The target was an IclR family transcriptional regulator domain-containing protein from Leucobacter aridicollis.

Target sequence: MVTPIWSTGGGRALLWHRERTEILDLLAASSFIGVGGPNASRSPADVVDRLEQDRGTGYIEAVEEFEYGVVEIAAPVLVEGDAVAAVSAACHSTDTQARARLRTEVPRLAMHLGSIAGRPVVPAD

Starting antibody Fv, numbered sequentially along each chain: VH: QVQLQQSGPELVRPGVSVKISCKGSGYRFTFYQIHWVKQSHAESLEWIGVINPYNGKTNYNQKFKDKATMTVDISSSTAYLELARLTSEDSAIYYCARSLVNPPIFEYWGQGTLVTVSS VL: DIVMTQTPKFLLVSAGDKVTITCKASQSIDEELTWYQQKPGQSPKLLIYYAEDRYTGVPDRFTGSGYGTDFTFTISTVQAEDLAVYFCQQYYSDPLTFGGGTKVEIK

This is the structural model for those sequences.
Amino acid sequence: MVTPIWSTGGGRALLWHRERTEILDLLAASSFIGVGGPNASRSPADVVDRLEQDRGTGYIEAVEEFEYGVVEIAAPVLVEGDAVAAVSAACHSTDTQARARLRTEVPRLAMHLGSIAGRPVVPAD
Amino acid sequence: QVQLQQSGPELVRPGVSVKISCKGSGYRFTFYQIHWVKQSHAESLEWIGVINPYNGKTNYNQKFKDKATMTVDISSSTAYLELARLTSEDSAIYYCARSLVNPPIFEYWGQGTLVTVSS
Amino acid sequence: DIVMTQTPKFLLVSAGDKVTITCKASQSIDEELTWYQQKPGQSPKLLIYYAEDRYTGVPDRFTGSGYGTDFTFTISTVQAEDLAVYFCQQYYSDPLTFGGGTKVEIK
């Protein structure tokens, strides 16, 4: 089964660099009926509105958007402002220590990967 | 190529205000925060605050809350630092620096703007 | 405010020497600490973040370690181009605060 890009935190992170109208166009033909968990996005505008909030905090915390009882923390791997990949991790929604740890560790790893992916190869040090 | 280009040196009298600029290029300006840092001498760096260009939200070091005002102009990808009621204590090099919102690590720095307040 | 106490203030060393700089936080900052290098006439440059993670392009001779309150920055074999002022900075809580800096000079 293919998971729609909009239904996961990692998928939403891959849209990080895209304009509102681009995202609305990408999702225009998508069906939101019967997909995801109890807090799943229900329209293209809903996805974009959430992503715009995520940009303000610097990471995605998707609470039960894909599956009941699951929280996903995600962050984009940015190279020159473009999201080329995503880092995500999930934990149980009631595990407050894991959620707090992931809010730190996921953006940390995303920054590290973006730094590596964006560096040109330097022949000799 | 990510670049933070700051405005040139300022020589001013006590009591006036100065506004310095930091133009970001080579990246999406609203996806990163801009921090301001004061360097009074070679071994003195002080964080003034941070502004998020996406929503204009600021967080100031309390020490600078009555001295500094941070703003942005998204259309020109430029952040501004205004310093009010200048005294000789405000003479310093002022840097802008870019970070992610999380983590707030200063990956890129402007070249610095020298502000000299002379009596 | 979290006070970052950086020692020593000054080092005069020979090329090839090991340089050790310490930074002590007035309260736990976990691993949320950066090290910057500022060469004469230049802006600060990021070397280490999360106390131990080397930024891309930073030579292996630069290392960091620590957790909680006590942090160490090391240059294993100092080179002439390492002449600079080095700063630690915590980003655990606002306001962000810097250590007082360590000036490293080469004989």

All complexes were modeled, and every binding outcome is a prediction rather than a measurement.

In the first step, VH L100->A with VH V101->Q greatly weakened predicted binding. In CDR-H3, L100 had packed against target M111, and V101 against target T57 and G58. The variant could not be placed reliably on the target. Shortening one hydrophobic side chain and making its neighbor polar may have undermined this packing, and the starting design remained the parent sequence.

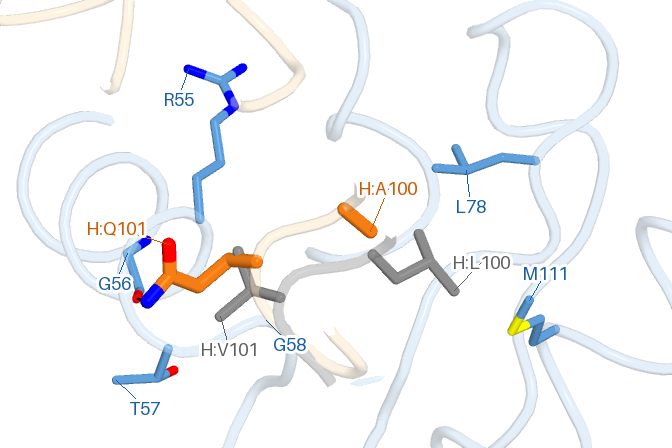
VH L100->A and V101->Q near target T57, G58 and M111, with old side chains gray, new ones orange and target residues blue. Dashes in these pictures mark polar contacts in a single prediction; a bond that most other predictions lack is treated as absent in the text.

Computationally, the binder carrying VH L100->I and VL Y50->W bound very unfavorably compared with the parent sequence. L100 had rested on target M111, and Y50, in CDR-L2, on target R108. No dependable binding mode emerged, and the pair was dropped. Either isoleucine's branching near the backbone or tryptophan's larger ring could have spoiled the fit.

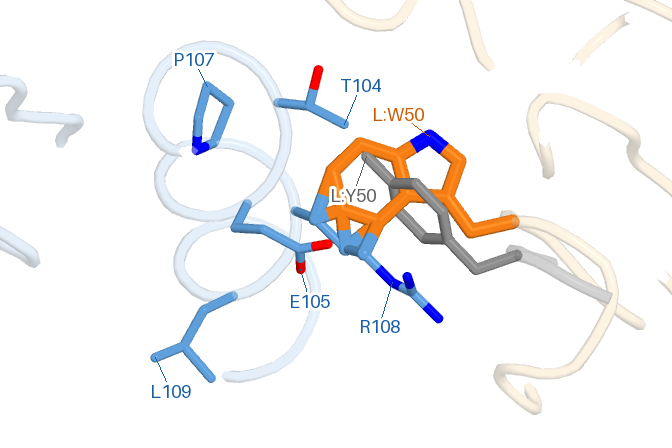
VL Y50->W near target T104, P107 and R108.

Next came VL Y91->F: a much better binder by prediction, and the new parent sequence. Neither residue at this CDR-L3 position touched the target consistently, so the lost hydroxyl presumably acted indirectly. Elsewhere, VH Y27 gained packing on target E80, while VH R28 packed on target G81 and formed a backbone-to-backbone hydrogen bond with E80. Hydrogen bonds from VH R28 to the target H17 backbone and from VL T56 to the target S115 backbone disappeared.

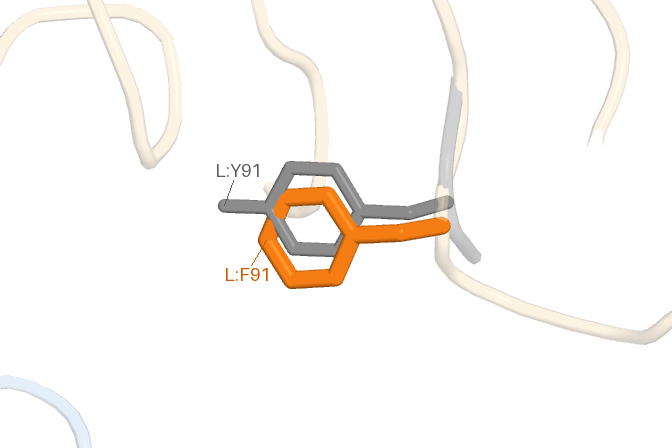
VL Y91->F, with no target residue close enough to be drawn.

For VH Y54->R with VL E32->R, the predicted result was an improvement, and both were carried forward. In CDR-H2, Y54 had packed on target E52 and R55, whereas R54 packed only on R55. In CDR-L1, E32 had merely grazed target T104, but the longer R32 hydrogen-bonded to it. Neighboring VL E31 lost both a salt bridge with target R108 and an unfavorable approach to target E105. The new bond and reduced repulsion may have helped, although neither replacement was tested alone.

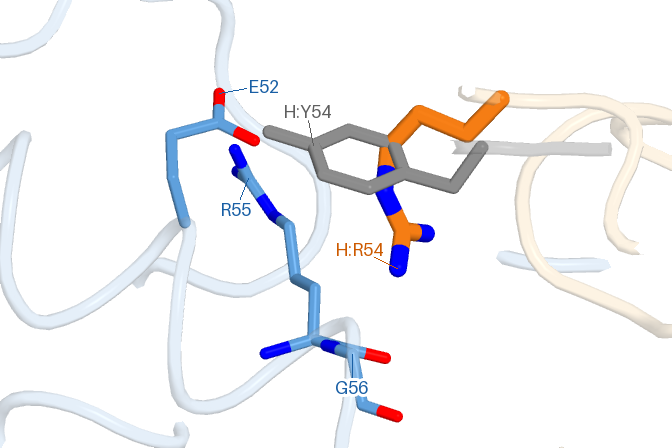
VH Y54->R near target E52, R55 and G56.

VH N102->D with VH P103->Y sharply weakened predicted binding. N102 had packed on target G58 and P107, and P103 on target P107 and M111. Modeling gave no trustworthy complex, and the parent sequence was kept. A charge against this nonpolar patch, or a bulky ring in place of a loop-constraining proline, could have disrupted CDR-H3.

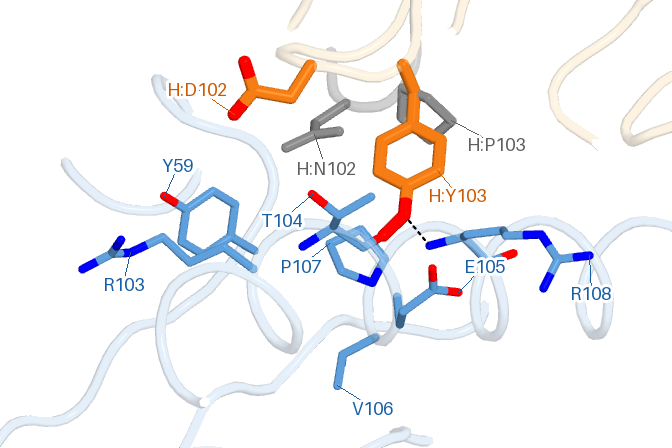
VH N102->D and P103->Y near target Y59, T104, P107 and R108.

Computationally, the binder carrying VH I105->V bound comparably to the parent sequence. The smaller valine still packed on target M111, suggesting that this edge of CDR-H3 could spare a carbon. VH P103 lost contact with target P107, and VL Y49 lost its hydrogen bond to target H112, at no evident cost. Isoleucine was retained.

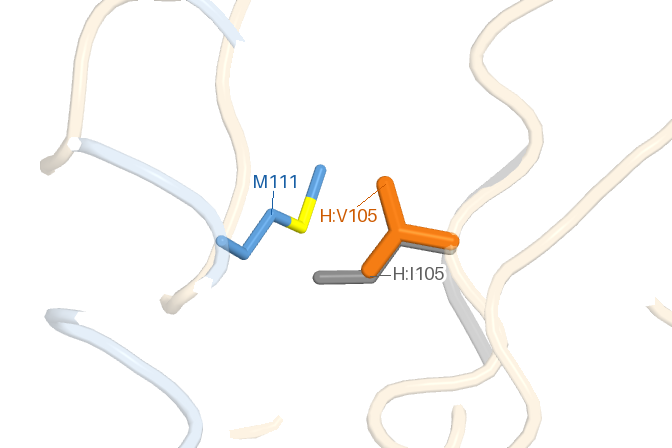
VH I105->V beside target M111.

The following step was VL I29->V: essentially no change in predicted binding. Neither side chain at this CDR-L1 position engaged the target steadily, consistent with a conservative change being tolerated. VL Y50 picked up packing on target T104 without apparent benefit, and the replacement was not adopted.

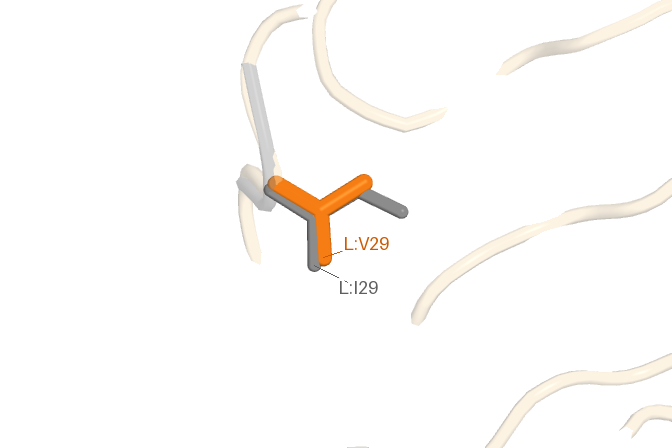
VL I29->V, with no target residue near enough to be shown.

For VH R28->K with VL T56->Y, the computed result was a neutral change. Lysine lost arginine's packing on target H17 but preserved the E80 backbone bond, G81 packing and D82 salt bridge, as suited another long, positive side chain. In CDR-L2, tyrosine packed on target I116 and R119 in place of threonine's contact with S115. The parent sequence stayed as it was.

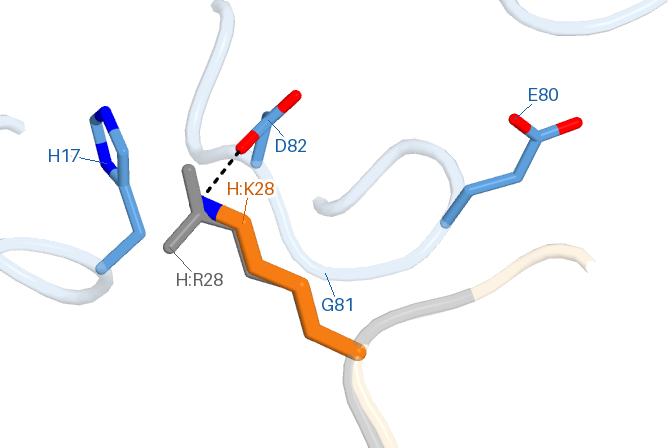
VH R28->K near target H17, E80, G81 and D82.

VH V101->H substantially weakened predicted binding and was discarded. Valine had packed on target T57 and G58, while histidine lay against G56 and T57 and hydrogen-bonded to the G56 backbone. VL Y50 also gained a backbone hydrogen bond with target R108. However, VH Y32 lost its packing on target L78 and E80, and VH N102 lost target P107. The larger, polar ring apparently displaced nearby contacts that the new bonds could not make up for.

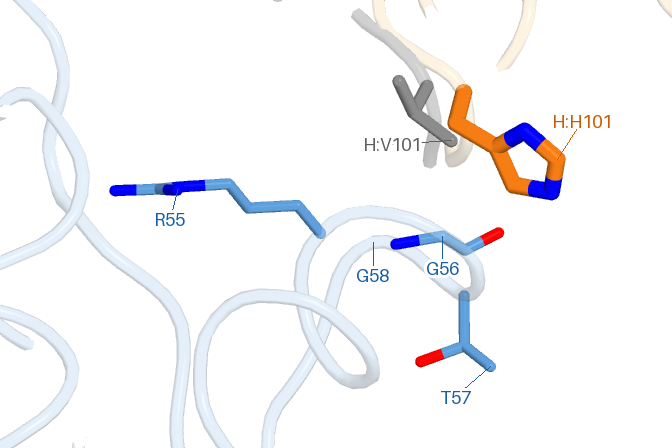
VH V101->H near target G56, T57 and G58.

Computationally, the binder carrying VL D53->L bound unfavorably compared with the parent sequence. In CDR-L2, aspartate had formed a salt bridge with target R108, which leucine could only pack against. The adjacent VL E52 lost its salt bridge to R108 as well. This suggested that the arginine was better met by negative charge than by a hydrophobic surface, and D53 was kept.

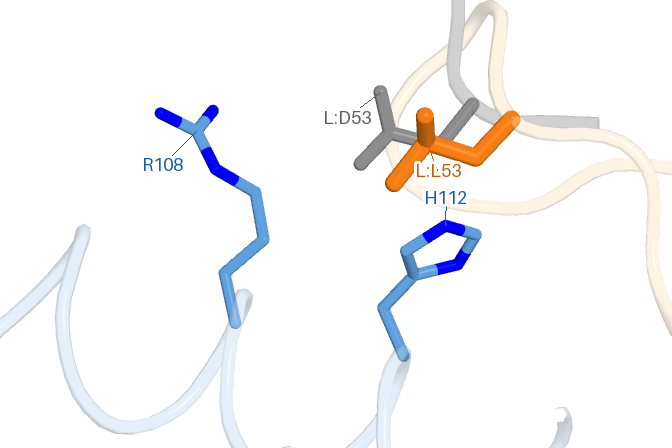
VL D53->L near target R108 and H112.

Next came VH L100->A with VL E31->G: a much worse binder by prediction. Alanine no longer reached target M111, and glycine gave up the marginal contacts of E31 with target T104 and R108. VH Y32 lost target E80, although VH R28 regained its bond to the target H17 backbone. Lost methionine packing was a plausible cause, but glycine could also have loosened CDR-L1. Neither replacement was kept.

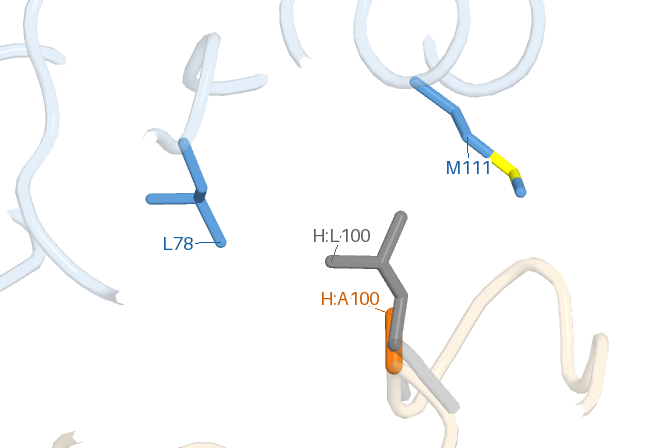
VH L100->A near target L78 and M111.

For VH F31->I with VH Q33->L, the predicted result was an improvement, and the variant became the parent sequence. In CDR-H1, F31 had packed on target W16, H17 and R55. Isoleucine kept W16 and H17 and exchanged R55 for L78 and G81, suggesting that a compact branched side chain suited this partly hydrophobic site. Position 33 made no lasting target contact before or after, although an indirect contribution could not be excluded.

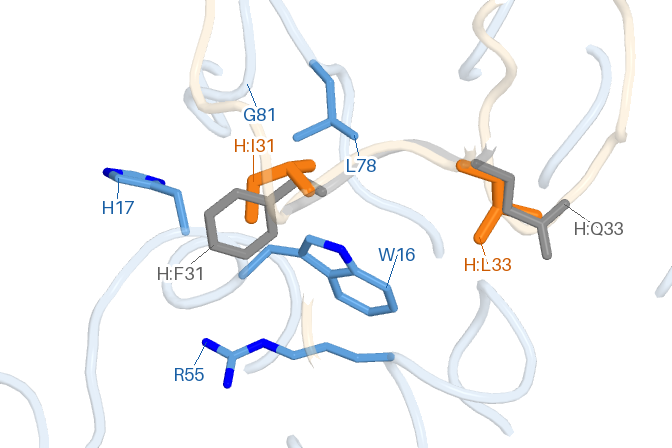
VH F31->I and Q33->L near target W16, H17, R55, L78 and G81.

VH I31->F with VH N102->P greatly weakened predicted binding, and both were rejected. I31 had sat among target W16, H17, L78 and G81, and N102 against target G58 and P107. The variant had no reliable modeled position. Because earlier parent sequences had accommodated F31, proline's restriction of the CDR-H3 backbone was the likelier disruption, though it was not isolated.

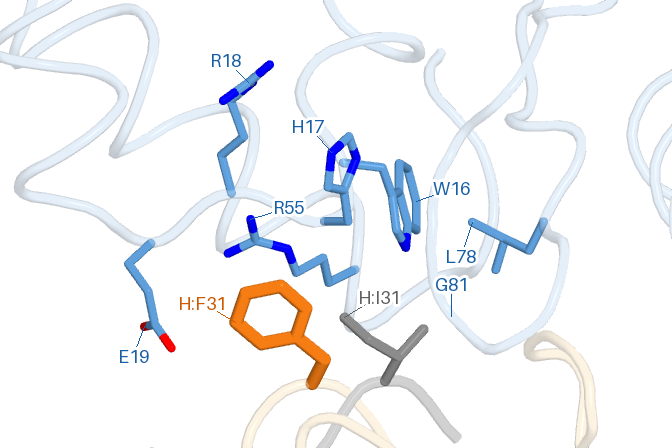
VH I31->F near target W16, H17, R55 and L78.

Computationally, the binder carrying VH I105->V, now in the updated background, bound comparably to the parent sequence. Valine again maintained packing on target M111, this time with no contact changes elsewhere. Either branched side chain appeared adequate, and isoleucine stayed.

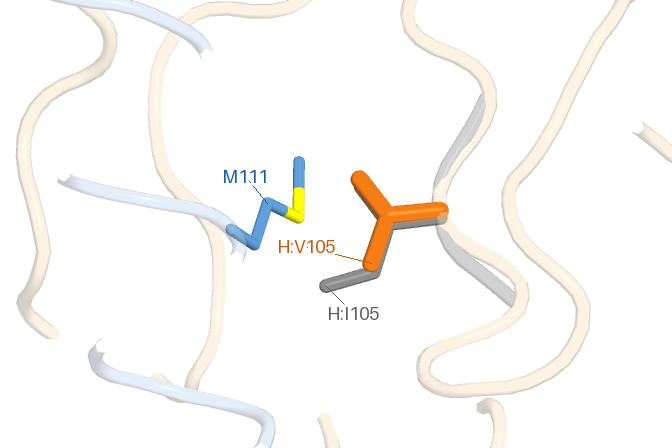
VH I105->V next to target M111.

Then came VH I31->L with VH Y32->W: a worse binder by prediction, leaving the parent sequence unchanged. Leucine kept target W16, H17 and G81 but lost L78. Tryptophan preserved tyrosine's packing on target L78, E80 and G81 but lost the hydrogen bond to the G81 backbone. New hydrogen bonds from VH R28 to that backbone and from VL T56 to target R119 evidently did not compensate. Either change in shape could have impaired the fit of CDR-H1.

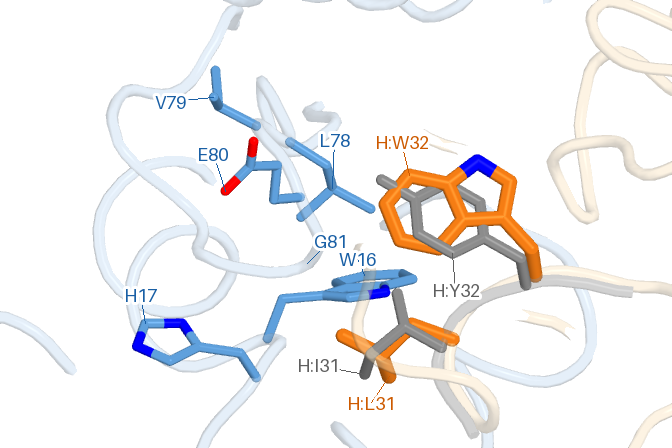
VH I31->L and Y32->W near target W16, H17, L78, E80 and G81.

The best design carried VH F31->I, Q33->L and Y54->R together with VL E32->R and Y91->F. It had a confidently modeled interface and was predicted to bind far better than the starting design.

Final sequence: VH: QVQLQQSGPELVRPGVSVKISCKGSGYRFTIYLIHWVKQSHAESLEWIGVINPRNGKTNYNQKFKDKATMTVDISSSTAYLELARLTSEDSAIYYCARSLVNPPIFEYWGQGTLVTVSS VL: DIVMTQTPKFLLVSAGDKVTITCKASQSIDERLTWYQQKPGQSPKLLIYYAEDRYTGVPDRFTGSGYGTDFTFTISTVQAEDLAVYFCQQFYSDPLTFGGGTKVEIK

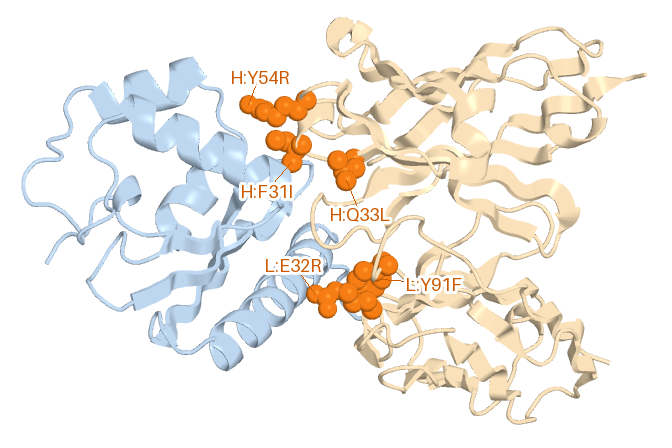
The final complex, with the target pale blue, the binder pale orange and side chains that differ from the start as orange spheres.

Overall, the predictions favored hydrophobic packing on target M111 from VH L100, P103 and I105, with valine acceptable at 105, alongside a compact VH V101 against target T57 and G58 and VH N102 against G58 and P107. In CDR-H1, they favored isoleucine at 31 near target W16 and L78, tyrosine at 32 bonding to target G81, and arginine or lysine at 28 opposite target D82. Target R108 was best met by acidic VL E52 and D53, supported by VL Y50. The jointly introduced arginines were also favored, with VL R32 bonding to target T104 and VH R54 forming a salt bridge with target E52 in the final model, despite lying near target R55. Away from the contact surface, phenylalanine was strongly preferred to tyrosine at VL 91. The predictions argued against larger polar residues at VH 101 and loss of the charge at VL 53, and, from paired replacements only, against altering VH L100, N102 or P103 or enlarging VH Y32 or VL Y50.